# Mutating a nanobody against a WXG100 family type VII secretion target

WXG100 target sequence: MGNPDIQDLNSRAASLRSLADHIESLVDPPHTQSTQTMKTWAGPNADDVRGKLKSWRTKCSTVAKTLRVEAHKASQEAKDLQHPKK

Starting nanobody, numbered sequentially like the target: QVQLVESGGGLVQAGGSLRLSCAASGYTSSIFAMGWFRQAPGKEREGVAAMYEVIDSILYADSVKGRFTISRDKGKNTVYLQMDSLKPEDTATYYCAATTSSYDPFYFDQWGQGTQVTVSS

Predicted complex (target, then binder):
Amino acid sequence: MGNPDIQDLNSRAASLRSLADHIESLVDPPHTQSTQTMKTWAGPNADDVRGKLKSWRTKCSTVAKTLRVEAHKASQEAKDLQHPKK
Amino acid sequence: QVQLVESGGGLVQAGGSLRLSCAASGYTSSIFAMGWFRQAPGKEREGVAAMYEVIDSILYADSVKGRFTISRDKGKNTVYLQMDSLKPEDTATYYCAATTSSYDPFYFDQWGQGTQVTVSS
Repeated sequence: MGNPDIQDLNSRAASLRSLADHIESLVDPPHTQSTQTMKTWAGPNADDVRGKLKSWRTKCSTVAKTLRVEAHKASQEAKDLQHPKK
Repeated sequence: QVQLVESGGGLVQAGGSLRLSCAASGYTSSIFAMGWFRQAPGKEREGVAAMYEVIDSILYADSVKGRFTISRDKGKNTVYLQMDSLKPEDTATYYCAATTSSYDPFYFDQWGQGTQVTVSS
């Protein structure tokens, strides 16, 4: 097993970063404008929707961060294989 | 950048049924919810039903619960409003709408042209 494919590690890192970018793109940027169009849906069901969307945004962020950590690990392993230990 | 096109409106007698359709096109990946609003002459536009697909949640106005059902085609950006047990007070222009905001999920920023529903008797 002496030399794992450095190109495979870098390709995996690129793919993980691309997936992280895609997952982050599913979440819209913060929006601060208020509106009057949905006043008829106040109360517990509306609060439930807000809470579930917040949880969904958090899950997307967490998954994207995890993918970037794994991409960094793969890139670092490729660099270590190119540059033997000091 | 999203286009919404409604169809299925018409004239129906009280107690009858209609099914509205709304097809979305364009940058539909930005849509977090689709729904239906209505406006009668001289009244404010009001929400009727909304579907938040990413969290599998549906909202209805109290006045239509048990009579109206929102649904969608899997794999397409088409939503439907099945309207049963129609009453004269359901007479309005019905608009398809979509929100592209997960932070302000009751702000609907994409709108169709509207379709007329008239319930007689």

All structures and binding effects here are computed, and none has been tested experimentally.

## Design 1: Y52F/S57T/S102F

In the nanobody's CDR2, Y52 rests on target V49, while S57 grazes V49 and K52. S102 in CDR3 hydrogen-bonds to target D28 and R57.

Predicted binding is reduced, and no reliable pose emerges. Phenylalanine cannot make serine's side-chain hydrogen bonds, which may contribute. The starting nanobody remains the best design so far.

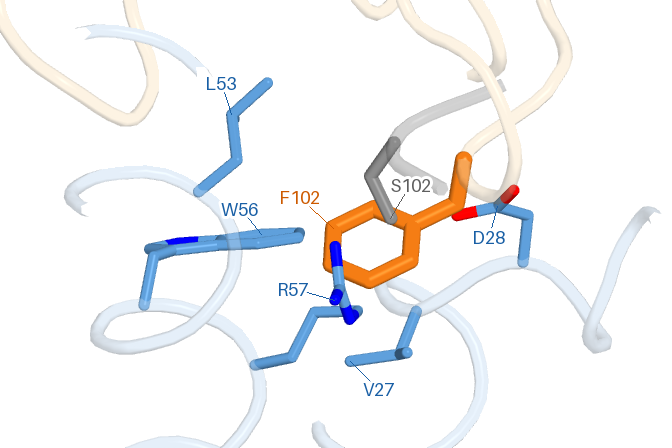
S102F laid onto the earlier pose near D28 and R57, with the old side chain gray, the new one orange and target residues blue. Only one of the repeated predictions is pictured each time, with dashes for its possible hydrogen bonds; the description keeps to bonds found in a majority of the models.

## Design 2: F32L/F106N

F32 in CDR1 lies against target D28 and W56, and F106 in CDR3 against A46, V49 and R50.

Predicted affinity rises, making this the best design so far. L32 keeps the W56 contact, while N106 settles against target T40 and W41 and hydrogen-bonds to the W41 backbone. The nanobody's framework also gains contacts, including a backbone hydrogen bond from R45 to target K39. A small polar residue plausibly suits the exposed backbone of this target loop, though L32 may share the credit.

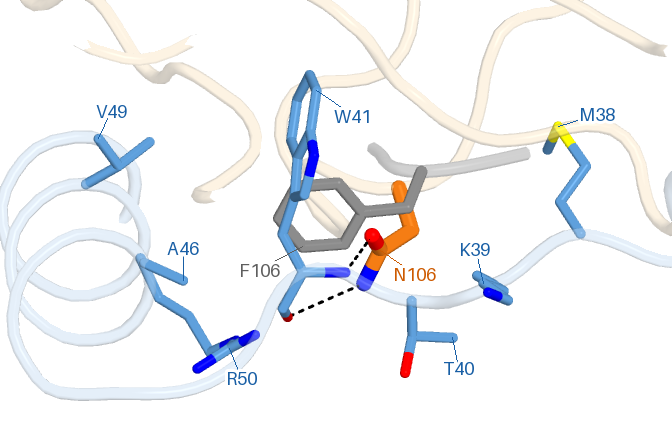
F106N with target T40, W41, A46, V49 and R50.

## Design 3: L59W/Y103Q

Nanobody L59 nestles among target W41, N45, A46 and V49, and Y103 covers target P29 and P30.

Predicted binding is sharply reduced, with no dependable pose. Tryptophan may crowd the space at 59, and glutamine lacks the flat ring that packs well against proline.

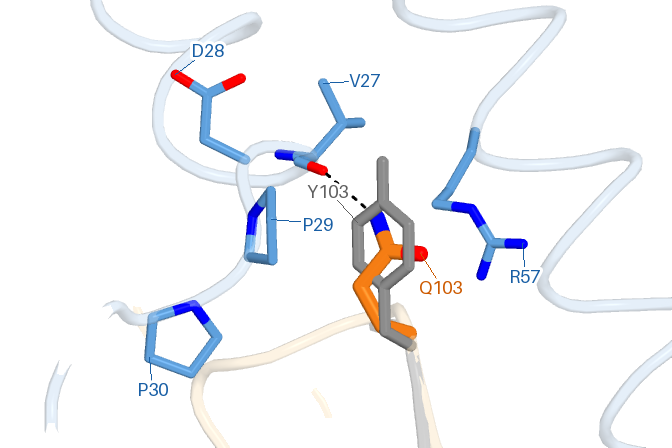
Y103Q near target P29 and P30.

## Design 4: Y52F/Y103D/N106L

Before mutation, Y52 touches target V49, Y103 covers the two prolines, and N106 bonds to the W41 backbone.

Predicted affinity falls. F52 additionally reaches target L53, but D103 only skims the prolines, and L106 trades the hydrogen bond for packing on W41, A46 and R50. The pose shifts and framework contacts with target T37 and M38 disappear, suggesting a weaker hold on that loop.

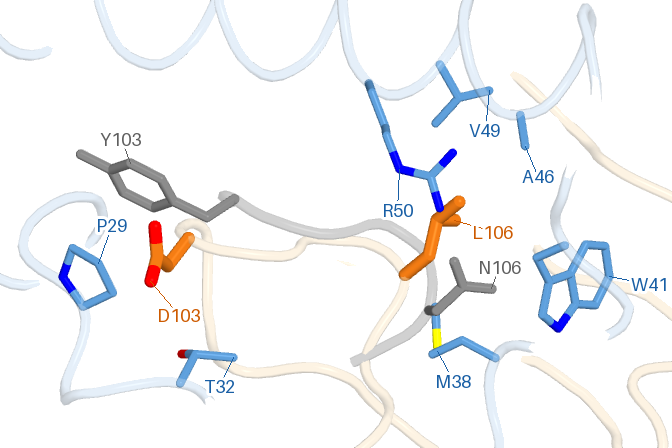
N106L and Y103D with target P29, W41, A46 and R50.

## Design 5: Y103D/N106L

This pair again replaces the ring on target P29 and P30 and the amide bonded to W41, now with Y52 retained.

The fall in predicted affinity is steep, and the pose is uncertain. Comparison with design 4 suggests that Y52F softens the damage in this background, perhaps through its L53 contact.

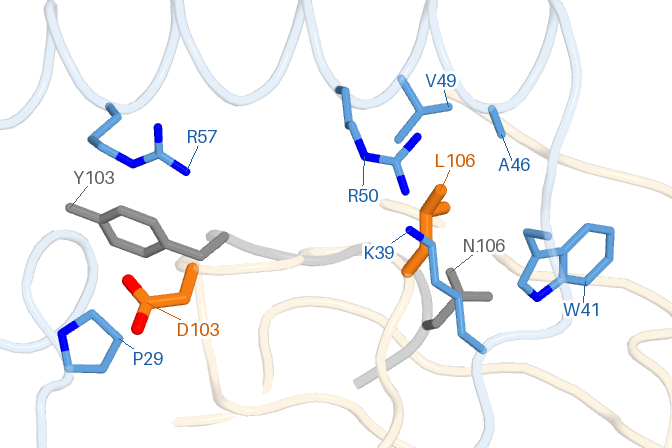
N106L and Y103D near target P29, W41 and R50.

## Design 6: L59T/Y103T/N106I

L59 and N106 both contact target W41, while Y103 lies on the prolines.

Predicted binding is greatly reduced, and no convincing pose forms. The threonines offer less packing surface and isoleucine has no side-chain hydrogen bonds, so any of the three could be responsible.

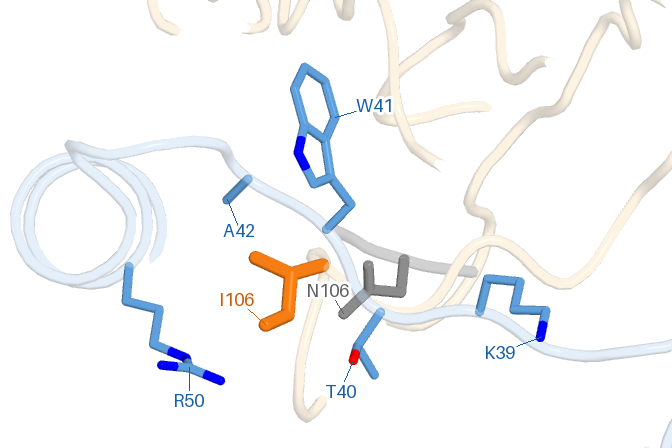
N106I beside target K39, T40 and W41.

## Design 7: S101Y/S102L/D109S

In CDR3, S101 and D109 have no lasting target contact. S102 touches target W56 and hydrogen-bonds with R57 and the L26 backbone.

Predicted binding is improved, and this becomes the best design so far. L102 packs against target L53 and W56 and pairs backbone to backbone with L26. Y101 brushes S25 and L26, and S109 stays clear. Leucine filling a hydrophobic patch is a plausible explanation, though no design isolates it.

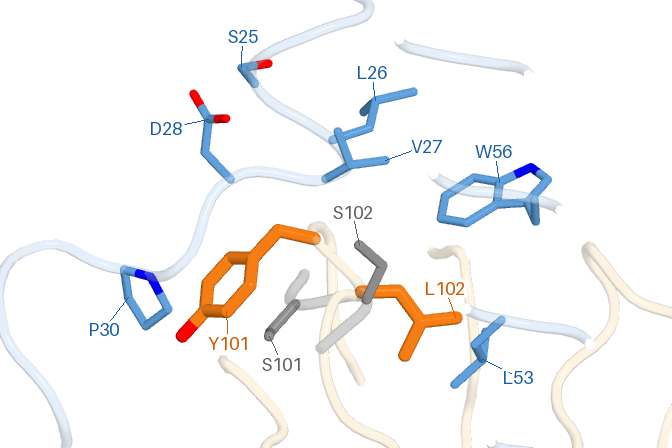
S102L and S101Y with target S25, L26, L53 and W56.

## Design 8: Y101S/L102S/N106F

These mutations restore three starting residues. Y101 grazes target L26, L102 sits on L53 and W56, and N106 bonds to the backbone of K39 and W41.

Predicted affinity drops sharply. S102 loses L53, F106 returns to target A46, V49 and R50, and the pose shifts. Framework E44, R45 and E46 all release target K39, which suggests that the residue at 106 influences how the framework meets this loop.

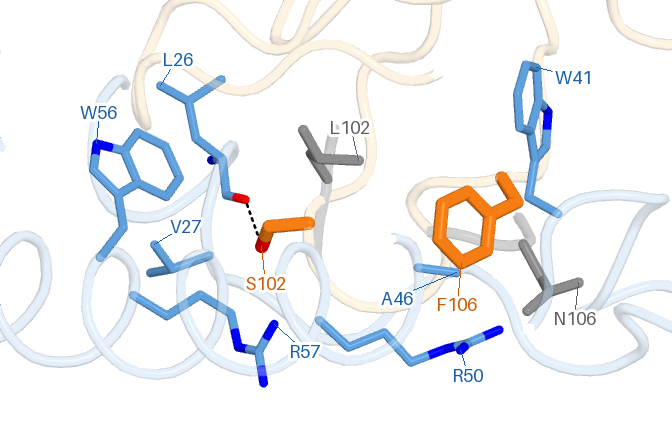
N106F and L102S with target L26, W41, R50 and W56.

## Design 9: T100D/Y103S/N106L

Nanobody T100 lightly touches target L26. Y103 covers the prolines and bonds through its backbone to R57, and N106 holds the K39–W41 loop.

A large loss of predicted affinity follows. D100 still skims L26, S103 hardly reaches P29, and L106 packs without hydrogen bonding. Framework R45 and E46 lose target K39, so both ends of the interface probably suffer.

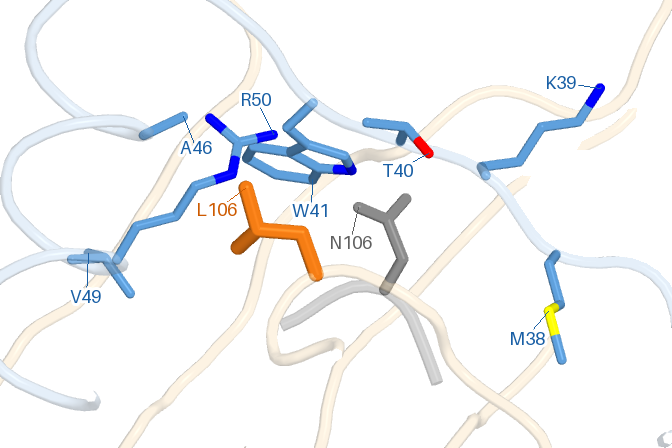
N106L with target K39, W41, A46 and R50.

## Design 10: V54R/Y103E

V54 in CDR2 leans on target W56, and Y103 contacts P29, P30 and R57.

Predicted binding is much reduced, leaving no trustworthy pose. Both mutations put charge where nonpolar surfaces met, which may be costly to bury.

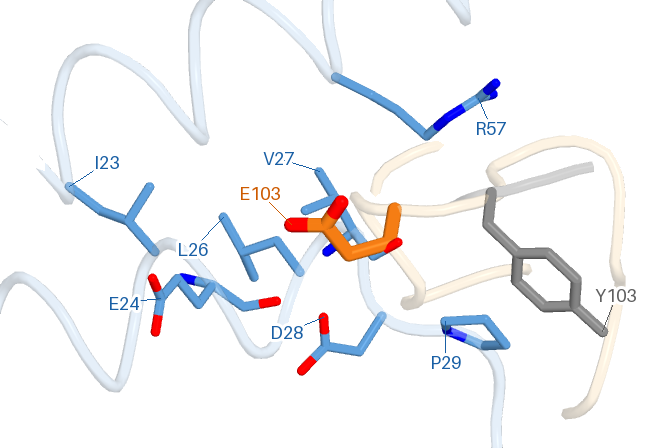
Y103E laid onto the earlier pose near target D28, P29 and R57.

## Design 11: I55L/Y107Q

Nanobody I55 spans target V49, K52, L53 and W56, while Y107 touches Q33.

Predicted binding is essentially unchanged, and neither mutation is kept. L55 retains all but V49, and Q107 only grazes Q33. Nanobody S57 gains a hydrogen bond to K52 as some CDR3 packing on W41 is lost. Leucine appears to be an adequate substitute on this helix.

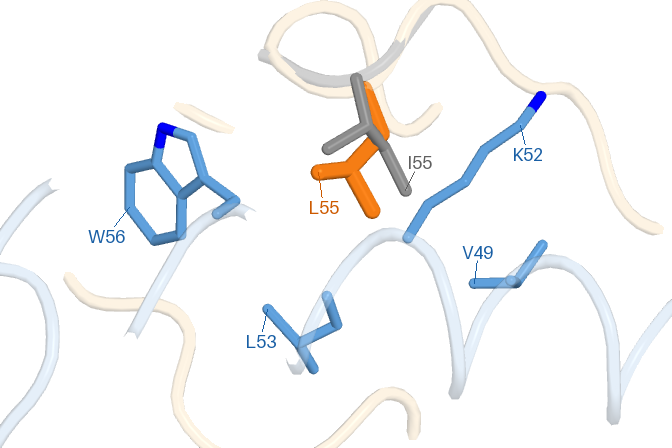
I55L against target V49, K52, L53 and W56.

## Design 12: I55Y/N106M

I55 lies along the target helix from V49 to W56, and N106 bonds to the K39 and W41 backbone.

Predicted affinity falls a long way. Y55 hydrogen-bonds to target K59 but, of the old contacts, keeps only K52. M106 packs on M38, T40 and W41 without hydrogen bonds, and the salt bridge from nanobody E46 to K39 is lost. The new contacts seem a poor exchange for the old.

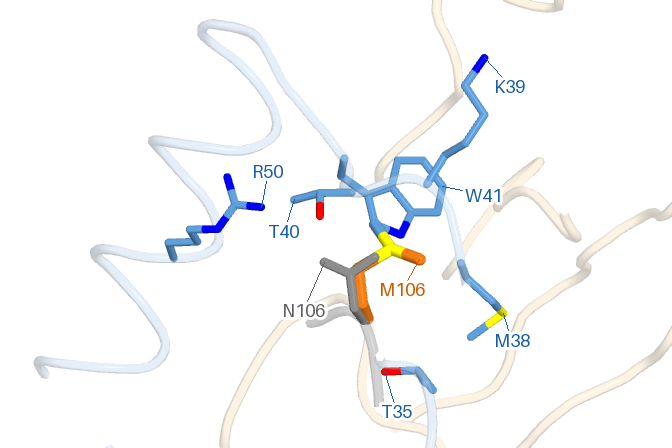
N106M with target M38, K39, T40 and W41.

## Design 13: Y103D/N106L

This pair now enters a nanobody carrying Y101 and L102. Y103 contacts target P29, P30 and R57, and N106 contacts K39 through W41.

Again, predicted binding is strongly reduced. D103 scarcely touches R57 despite their opposite charges, L106 keeps only W41, and neighboring P105 loses its hold on W41. The changes from design 7 apparently cannot compensate.

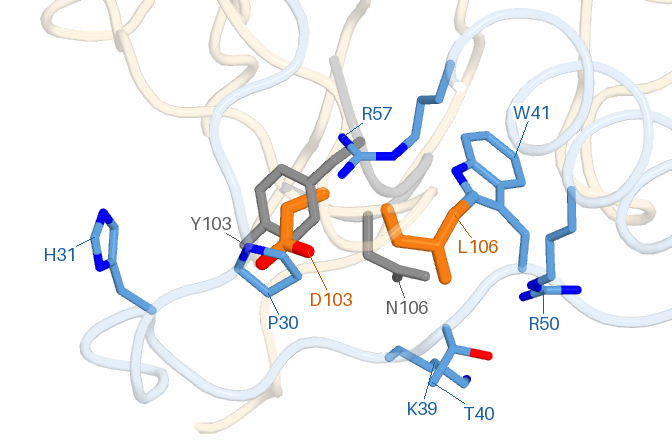
N106L and Y103D with target P30, W41 and R57.

## Design 14: S57E/N106D

Nanobody S57 sits at the edge of target V49 and K52, while N106 hydrogen-bonds to the K39 and W41 backbone.

Predicted affinity holds about steady, and design 7 remains the best design so far. E57 forms a salt bridge with target K52 but approaches the like-charged D48. D106 keeps the W41 backbone bond and pairs with R50, losing the K39 bond. These gains and costs may cancel.

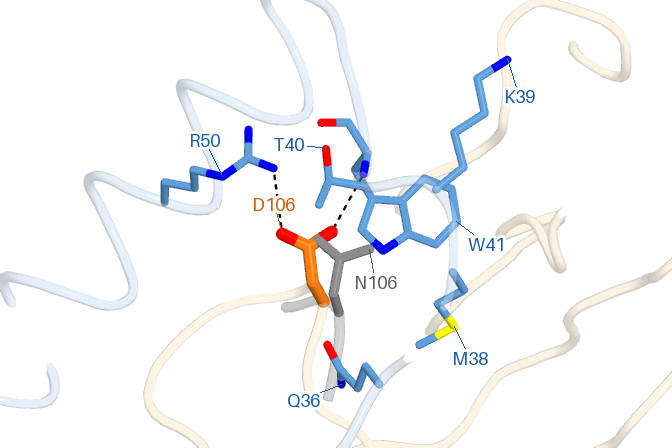
N106D with target K39, T40, W41 and R50.

## Design 15: E53D/Y107T

E53 in CDR2 makes no persistent target contact, and Y107 in CDR3 rests on target Q33.

Predicted affinity rises, so both mutations join the best design so far. Neither new residue steadily touches the target. Elsewhere, Y101 gains target P29, and F37 and N106 make new contacts with W41, while Y52 and P105 lose hydrogen bonds to it. The contacts give no clear explanation.

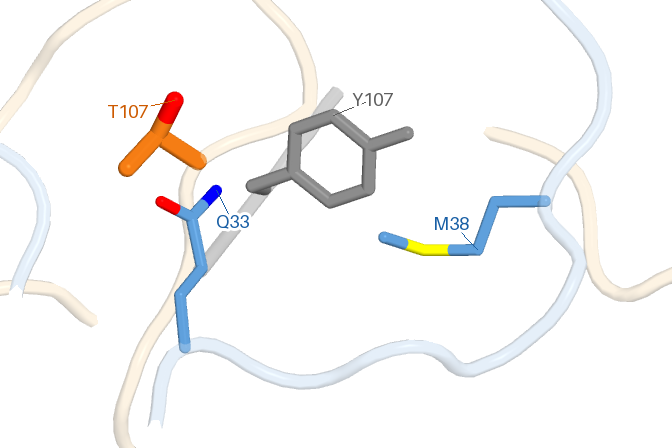
Y107T with target Q33 and M38.

## Design 16: I55P/Y101L/Y103F

I55 packs along the target helix out to W56. Y101 touches target L26, P29 and P30, and Y103 contacts P29 and R57.

Predicted binding is substantially reduced. P55 loses W56, L101 loses both prolines, and F103 keeps only P29. Nanobody L32 also leaves L26 and W56. Thinner packing across this area is a likely cause, even with a ring still at 103.

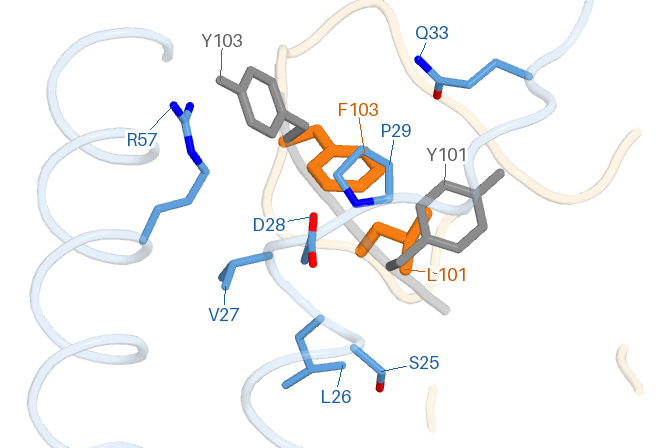
Y103F and Y101L with target L26, P29 and R57.

## Design 17: L32V/Y52N/S57I

Nanobody L32 contacts target L26 and W56, Y52 rests on V49, and S57 grazes V49 and K52.

Predicted affinity falls steeply, and the pose cannot be placed reliably. Smaller side chains at 32 and 52 may leave gaps, though I57 could also contribute.

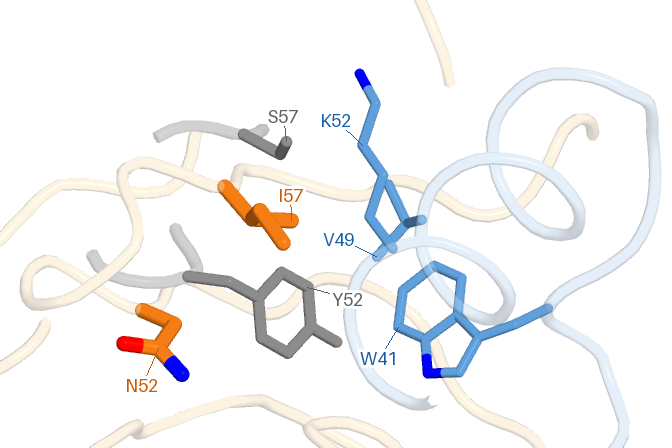
S57I and Y52N near target W41, V49 and K52.

## The best design and what the predictions favor

Design 15 is the best overall. It carries F32L/E53D/S101Y/S102L/F106N/Y107T/D109S, with a confidently modeled interface and predicted binding greatly improved over the start.

Final nanobody: QVQLVESGGGLVQAGGSLRLSCAASGYTSSILAMGWFRQAPGKEREGVAAMYDVIDSILYADSVKGRFTISRDKGKNTVYLQMDSLKPEDTATYYCAATTYLYDPNTFSQWGQGTQVTVSS

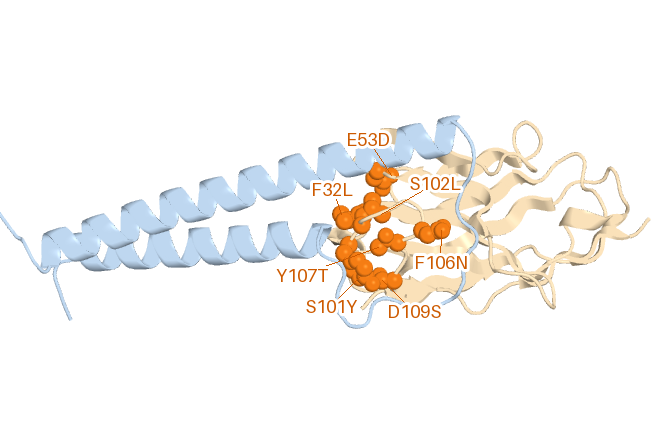
The final complex, with the target pale blue, the nanobody pale orange and side chains that differ from the start as orange spheres.

The predictions favor hydrophobic cover for target L26, V49, L53 and W56, supplied by nanobody L32, Y52, V54, I55 and L102. Leucine also appears acceptable at 55. Tyrosines at 101 and 103 cover the target's P29–P30 region, with Y103 also meeting R57.

At the target's M38–W41 loop, they favor a mix of packing and hydrogen bonding. Nanobody F37, A50, L59 and P105 surround W41, while framework R45 and E46 hold K39. Position 106 suits a small polar side chain that can bond to this loop: asparagine, or aspartate when tested alongside S57E.

The changes to avoid are hydrophobic residues at 106 and replacements of Y103, which appear only in designs with reduced predicted binding. The same holds, on thinner evidence, for replacing L59, putting arginine at 54, or putting tyrosine or proline at 55. Because the mutations always come in groups, these preferences are inferences, best supported at 103 and 106.